# Designing a minibinder for a bacterial periplasmic heavy metal sensor

Target sequence: MKMKRFWLLALAVMAAPVLGAQQPSDTGEAGQLRAQIEKRFSDRVQQELKLTPDQAAQLRASQERFGALRRDVIRQQSERRRALDDQMQPGVAANADSVRKLMDGMRAGREQMLKIERDEDREMGGYLNPVQRARYQQMRERLMQRVNEMRAERRERREMGAPPPRVRPGLRPQGRRRGI

Starting binder: MDLDEFFQKLQVLFLEFEQKNGSGLEDALEKFEDFLEEKLDEFDDDDDDFEAFEYFELAMLIYFILLIEAEEEDDR

Predicted structure:
Amino acid sequence: MKMKRFWLLALAVMAAPVLGAQQPSDTGEAGQLRAQIEKRFSDRVQQELKLTPDQAAQLRASQERFGALRRDVIRQQSERRRALDDQMQPGVAANADSVRKLMDGMRAGREQMLKIERDEDREMGGYLNPVQRARYQQMRERLMQRVNEMRAERRERREMGAPPPRVRPGLRPQGRRRGI
Amino acid sequence: MDLDEFFQKLQVLFLEFEQKNGSGLEDALEKFEDFLEEKLDEFDDDDDDFEAFEYFELAMLIYFILLIEAEEEDDR
């Protein structure tokens, strides 16, 4: 539950191209595919936000840097989750000090992700005007909402067996942004 | 999760989307959503979820583009 929500939030914030980087992280087929997708995405964001070339370059550089920071935190959190799961297995006598340290580390990682989000948002305010910033935020929120709706529909389909094909209205407007 | 299979399906779906060249995107979107739902369910069941994050990042970029372009096609 918390991991799925954290992952979706992190992914939406980390849906940042690295076209400003010199090269994809890998060579070969995976690197070529990544480069194509990231270019396509960057071009679309530039179009949607009506970015100047300077703004587009700054957004790409900012997204690359903050994306790398988030990936590092996510990697650490995954390692901590695995270690905690090992401690909590049936038949294992959990070590209290180890569990405490893992729980503290996972809390610090969540705080780190919030800080990264705030720092990225603050930096963005330095090169995007308020309208561009609001539109980018709306697009991110719509994406997150659509993912959540898609997953809810799949859960409903599983519970009902093989339901009829879904009807796909356009993107649903989102006016309710309440968390819990 | 089979990461090689994830990558191959992602590549196929992206290339099919690109070949649509702005038309027939409702079908491409439906296929992509079915694929994404399947992989997210596998991810939730998998103990080793970090290696999948890079492919999910790419999938989310494609999904973002698809949602916008399918909306444009519908609006004409």

All structures and binding effects described here come from computation, not from experiment.

## Helix 2 and the middle of helix 3

Problem: Binder Q11, L40 and I62 touch target L33, R151 and I37, respectively. What does Q11->K + L40->E + I62->L do?

Solution: The modelled interface deteriorates sharply, so the starting design remains the parent. The pose shifts, with K11 pairing with target E29, E40 with R151 and R154, and L62 still on I37. The new salt bridges may not repay the altered packing.

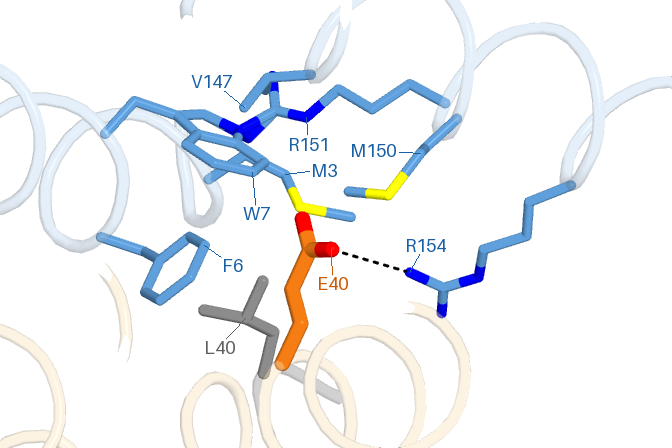
L40->E near target F6, R151 and R154, with the old side chain gray, the new one orange and target residues blue. Each close-up shows one of several predicted models, with close polar atoms joined by dashes; a bond that most other predictions lack is treated as absent in the text.

Problem: Binder L58 rests against target R34 and I37. How does L58->E fare?

Solution: It is predicted to weaken binding greatly, and no reliable pose emerges. Despite the nearby arginine, the site probably needs a nonpolar side chain to cover target I37.

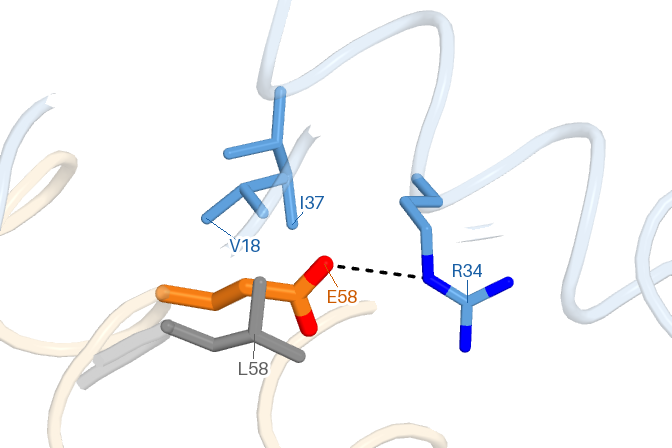
L58->E near target R34 and I37.

Problem: Binder D34 pairs with target R166, E37 touches M150 and R154 and pairs with R157 and R166, and E38 grazes R154. What follows from D34->E + E37->P + E38->L?

Solution: This is a much poorer predicted binder. In a shifted pose, E34 and L38 find no lasting partner, while P37 keeps target M150 and makes a backbone hydrogen bond to R154. Lost salt bridges and a proline within a helix are both plausible causes.

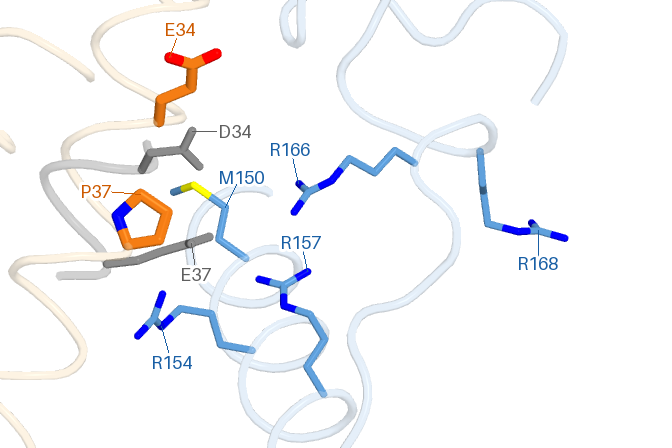
E37->P + D34->E near target M150, R154, R157 and R166.

## The end of helix 3 and the acidic face of helix 2

Problem: Binder I62 touches target I37, L67 lies against R146, and E72 pairs with R44 close to E48. What is the effect of I62->T + L67->K + E72->D?

Solution: The variant is predicted to be deleterious. T62 and D72 keep target I37 and R44, but K67 only brushes L171, and the shifted pose separates binder Y63 from target L143 and V147. Lysine may be repelled by target R146, though its effect is not isolated.

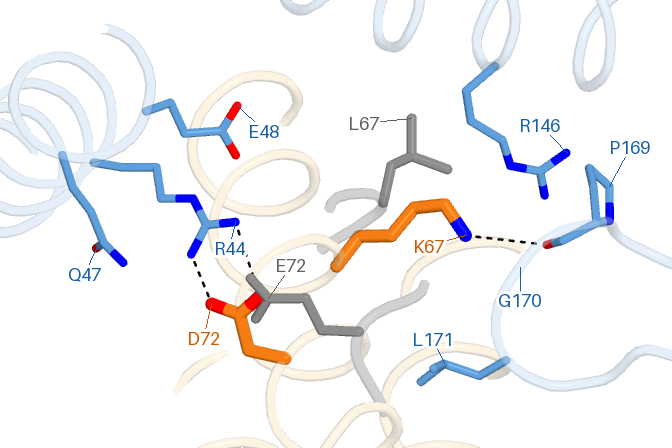
E72->D + L67->K near target R44, E48, R146 and L171.

Problem: Binder E33 and E37 flank target M150 and pair with arginines, while F56 has no steady partner. How does E33->Y + E37->W + F56->M compare?

Solution: The complex is predicted to be strongly destabilized. Y33 touches target M150 and P169, W37 spreads over R154, R157 and their neighbours, and M56 stays unengaged. Binder Y63 loses target L143, R146 and V147, suggesting that the bulky rings displace useful packing as well as salt bridges.

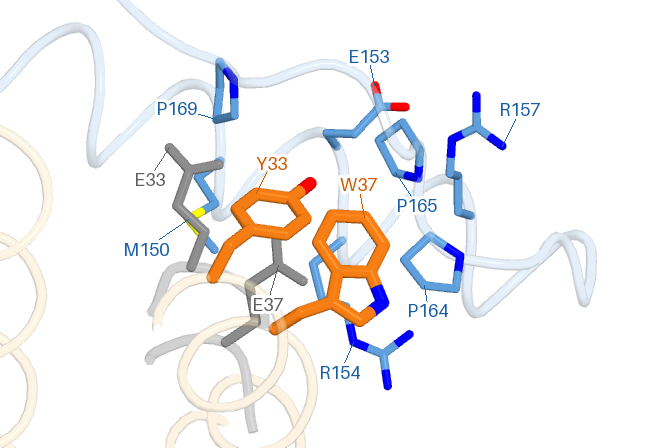
E37->W + E33->Y near target M150, R154, R157 and P169.

Problem: Binder E57 touches target M14 and pairs with R71, I68 lies against R44 and E48, and E71 has no regular contact. What happens with E57->Q + I68->D + E71->L?

Solution: Predicted binding weakens severely, leaving no trustworthy pose. One possible cause is that D68 replaces nonpolar packing with a negative charge beside target E48.

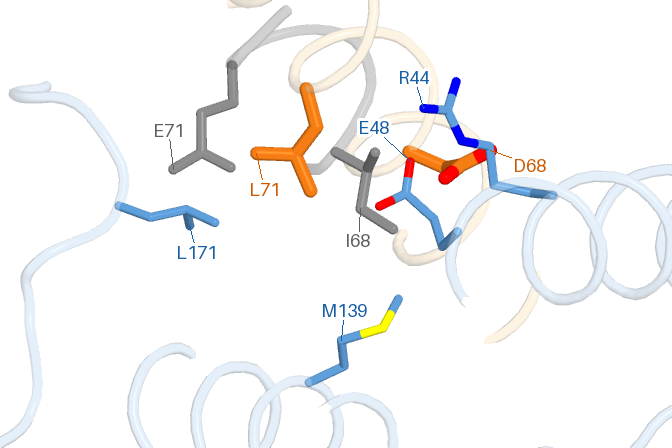
I68->D + E71->L near target R44, E48 and M139, with the variant overlaid on the parent's pose.

## Helix 3 and its neighbours

Problem: Binder L36 touches target M150, I65 touches R40 and F41, and E72 pairs with R44. What does L36->A + I65->D + E72->K do?

Solution: The modelled interface deteriorates badly, and the binder cannot be placed with confidence. Any substitution could contribute: A36 offers less packing, D65 brings charge to target F41, and K72 faces the like-charged R44.

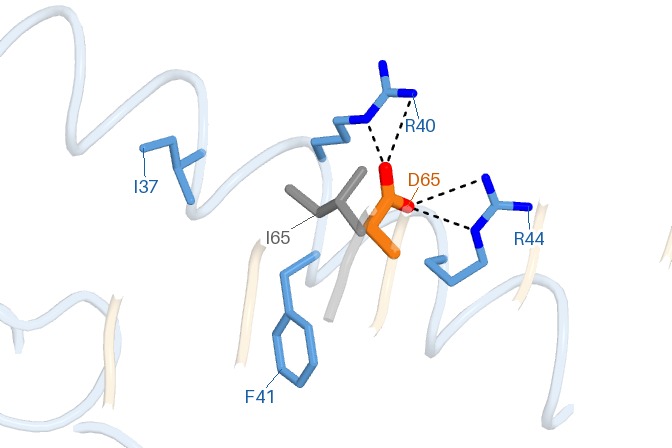
I65->D near target I37, R40, F41 and R44.

Problem: Binder F53 leans on target I74. How does F53->E fare?

Solution: It is predicted to strengthen binding and becomes the parent. E53 touches target W7 and I74, and a shift in pose brings binder F50 against target Q77, S78 and R81. E53 forms no salt bridge, so the gain may come from this reseating.

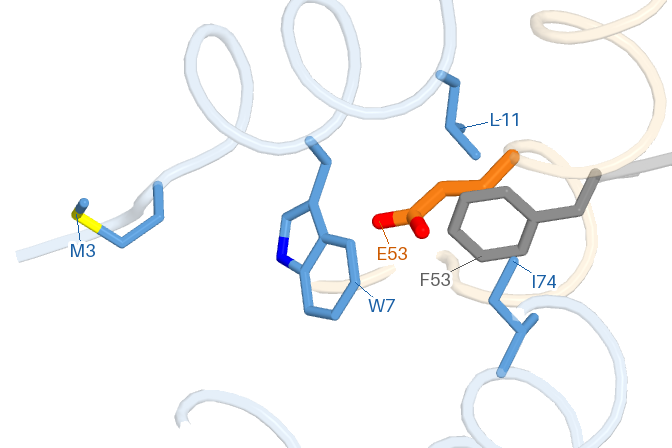
F53->E near target W7 and I74.

Problem: Binder E33 pairs with target R146 and R172, E37 with R157, and Y63 lies across L143, R146, V147 and M150. What follows from E33->A + E37->Q + Y63->R?

Solution: A far poorer predicted binder results, with no dependable pose. Removing acids and adding arginine probably both clash with the needs of this positively charged surface, and the tyrosine ring is lost too.

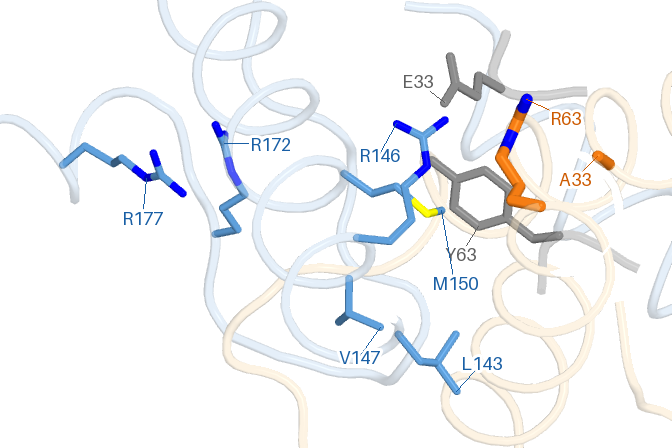
Y63->R + E33->A near target L143, R146, M150 and R172.

Problem: Binder L10 grazes target L33, L29 has no steady partner, and L40 touches R151. What is the effect of L10->I + L29->D + L40->M?

Solution: The combination is predicted to be highly deleterious. The binder adopts a different pose, where D29 pairs with target R146 and neither I10 nor M40 holds a contact. L29 may have supported the binder's own fold, but the contacts do not settle the cause.

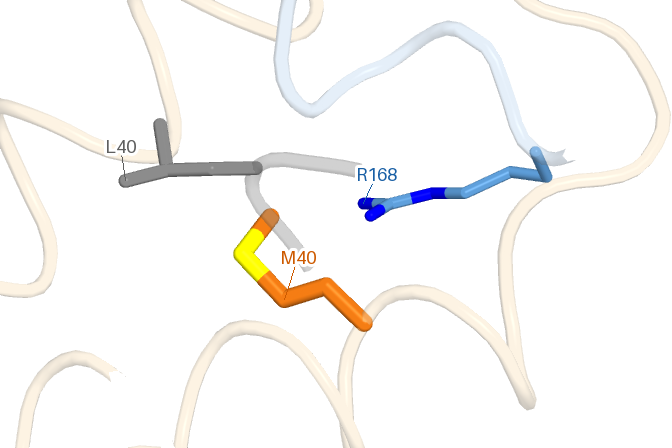
L40->M near target R168, with the parent overlaid on the new pose.

Problem: Binder E53 touches target W7 and I74. What happens with E53->A?

Solution: The modelled interface deteriorates, and E53 is kept. A53 hardly reaches target I74, and binder F50 trades target Q77 and R81 for R75. Simply removing the original ring thus seems insufficient; glutamate's length or charge probably helps set the pose.

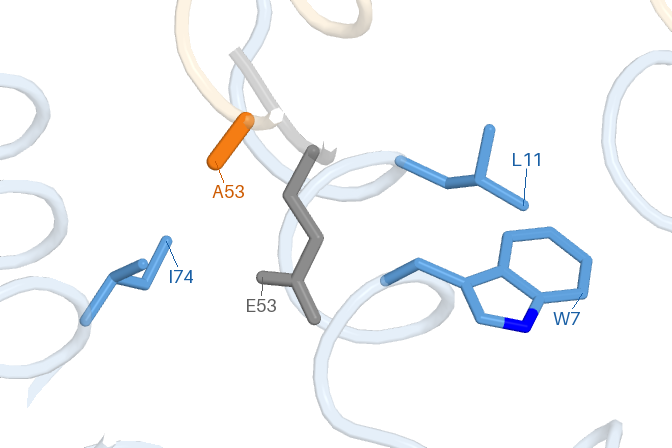
E53->A near target W7 and I74.

## Along helices 2 and 3

Problem: Binder F56 has no regular contact, Y63 covers target L143, R146, V147 and M150, and L67 touches R146. How does F56->E + Y63->D + L67->I compare?

Solution: It is predicted to destabilize the complex greatly, and no credible pose is found. Variants carrying either charge at binder position 63 fare badly, which suggests a need for uncharged bulk, although both carry other substitutions.

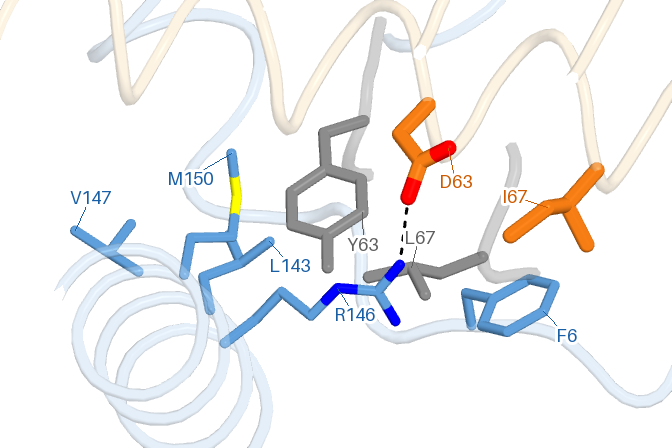
Y63->D + L67->I near target L143, R146, V147 and M150.

Problem: Binder E33 touches target M150 and pairs with R146 and R172, L40 touches R151, and F43 has no lasting partner. What does E33->I + L40->F + F43->L do?

Solution: Binding is predicted to be much weaker, with the pose left uncertain. Isoleucine cannot form salt bridges, and phenylalanine may fit poorly beside target R151.

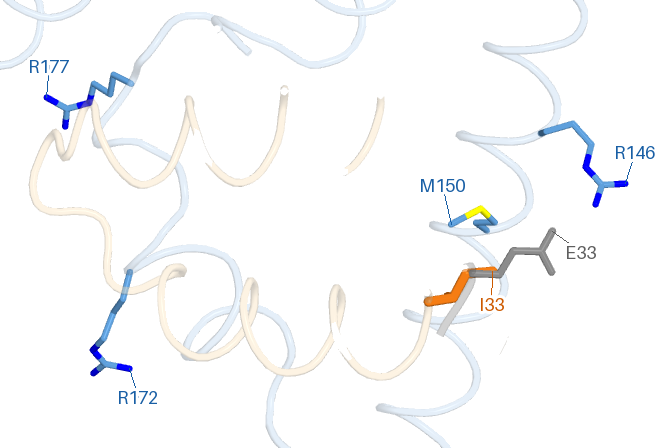
E33->I near target R146, M150 and R172.

Problem: Binder E37 touches target M150 and R154 and pairs with R157, and F50 lies on Q77, S78, R81 and M106. Binder E54 hydrogen-bonds to target S25, pairs with R34 and touches R71. What follows from E37->D + F50->Y + E54->N?

Solution: The modelled interface improves, and this variant becomes the parent. D37 keeps its packing, now pairs with target R151 and R158, and makes a backbone hydrogen bond to R151. Y50 retains the ring's partners, and N54 touches target R71 and I74. The shorter acid may suit these arginines, and a hydroxyl the polar surroundings of Y50, but no substitution can be credited alone.

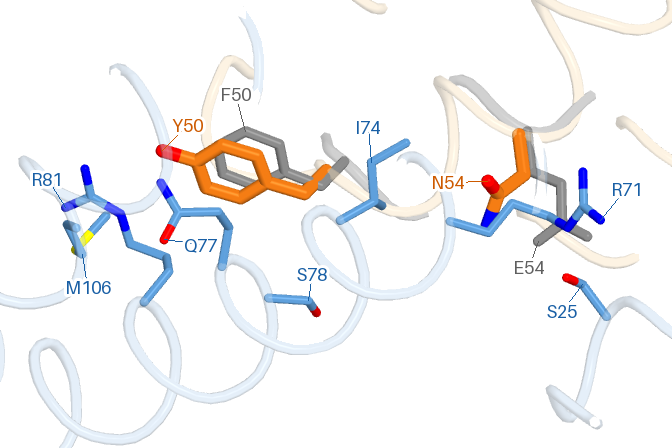
F50->Y + E54->N near target R71, I74, Q77, S78, R81 and M106.

Problem: Binder D41 pairs with target R151 and R158, M60 touches V13, L143 and V147, and I65 touches R40 and F41. How does D41->A + M60->R + I65->F fare?

Solution: It is predicted to be severely deleterious and yields no reliable pose. Likely causes include lost salt bridges, a charge among nonpolar residues, and crowding at target F41.

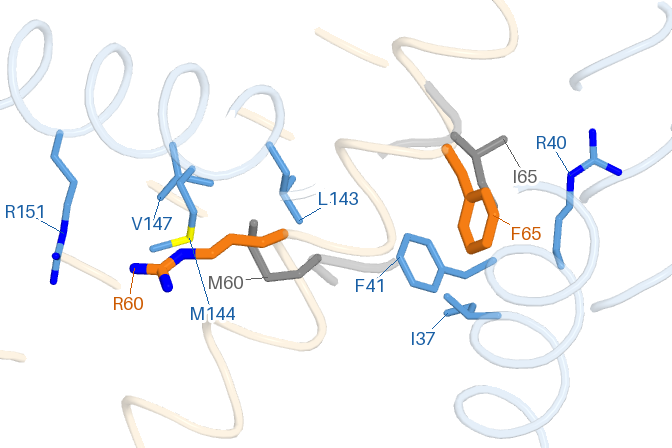
I65->F + M60->R near target R40, F41, L143 and V147.

Problem: Binder K39 has no steady contact with the target. What is the effect of K39->M?

Solution: The variant is a poorer predicted binder. M39 is also unengaged, while binder F43 and F56 lose target R5 and L9, and binder E30 gains a backbone hydrogen bond to R154. The effect appears indirect, perhaps because lysine helps stabilize the acidic helix 2.

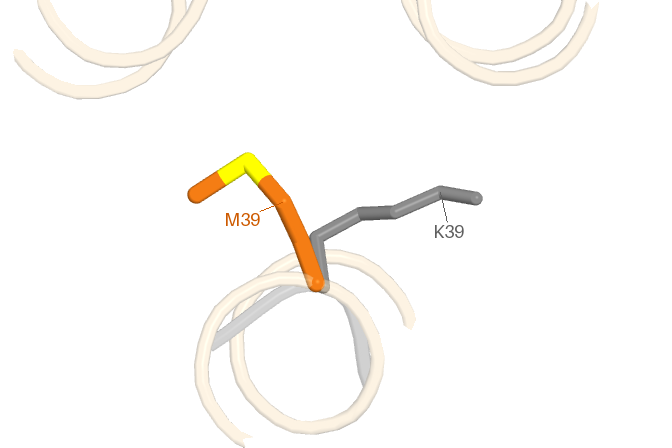
K39->M, with no target residue near enough to be drawn.

Problem: Binder E33 touches target M150 and pairs with R154, L40 touches F6 and R151, and E51 touches S78. What happens with E33->I + L40->F + E51->D?

Solution: The modelled interface deteriorates steeply, and no convincing pose remains. E33->I + L40->F also fares badly with F43->L, so suspicion falls on the shared pair without distinguishing between them.

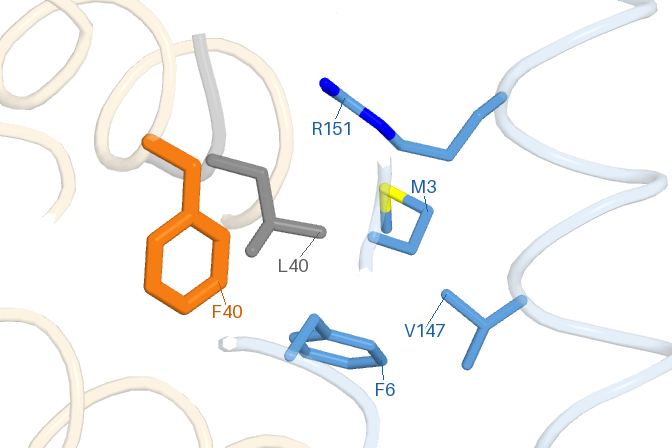
L40->F near target F6, V147 and R151, with the variant overlaid on the parent's pose.

## The whole interface

The best predicted binder carries E37->D + F50->Y + F53->E + E54->N, and its interface is modelled with confidence.

Final binder: MDLDEFFQKLQVLFLEFEQKNGSGLEDALEKFEDFLDEKLDEFDDDDDDYEAENYFELAMLIYFILLIEAEEEDDR

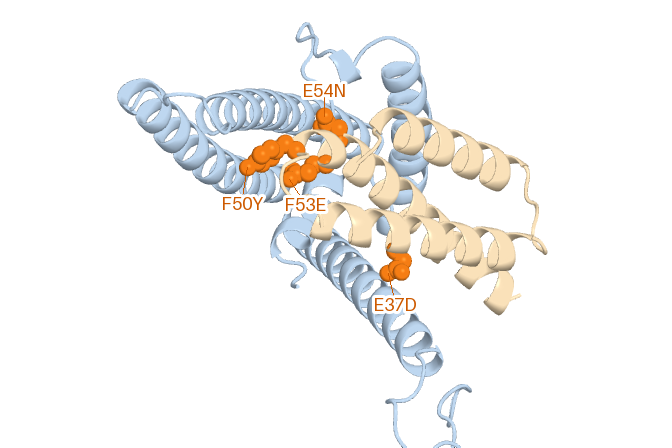
The whole final complex, with the target pale blue, the binder pale orange and the substituted side chains as orange spheres.

The predictions favor a nonpolar face on binder helix 3. L58, L61, I62 and I65 cover the region of target I37 and F41, while M60, Y63 and F64 meet L143 and its neighbours. Binder F7 and F14 extend the packing along target L33 to I37, and L36 and L40 meet M150 and R151.

Around this core, the models favor acids facing arginines: binder E33, D34, D37, D41 and D44 toward target R151, R154 and R158, and E18, E69 and E72 toward R40 and R44. At the start of helix 3, they favor an aromatic ring at position 50 against target Q77, S78 and R81, and glutamate over phenylalanine or alanine at 53.

The predictions argue against charge at binder position 58 and against replacing K39 with methionine. Less certainly, since these substitutions come in groups, they disfavor charge at 60, 63, 65, 67 or 68, replacing L40, and removing the acids at 33, 37 or 41.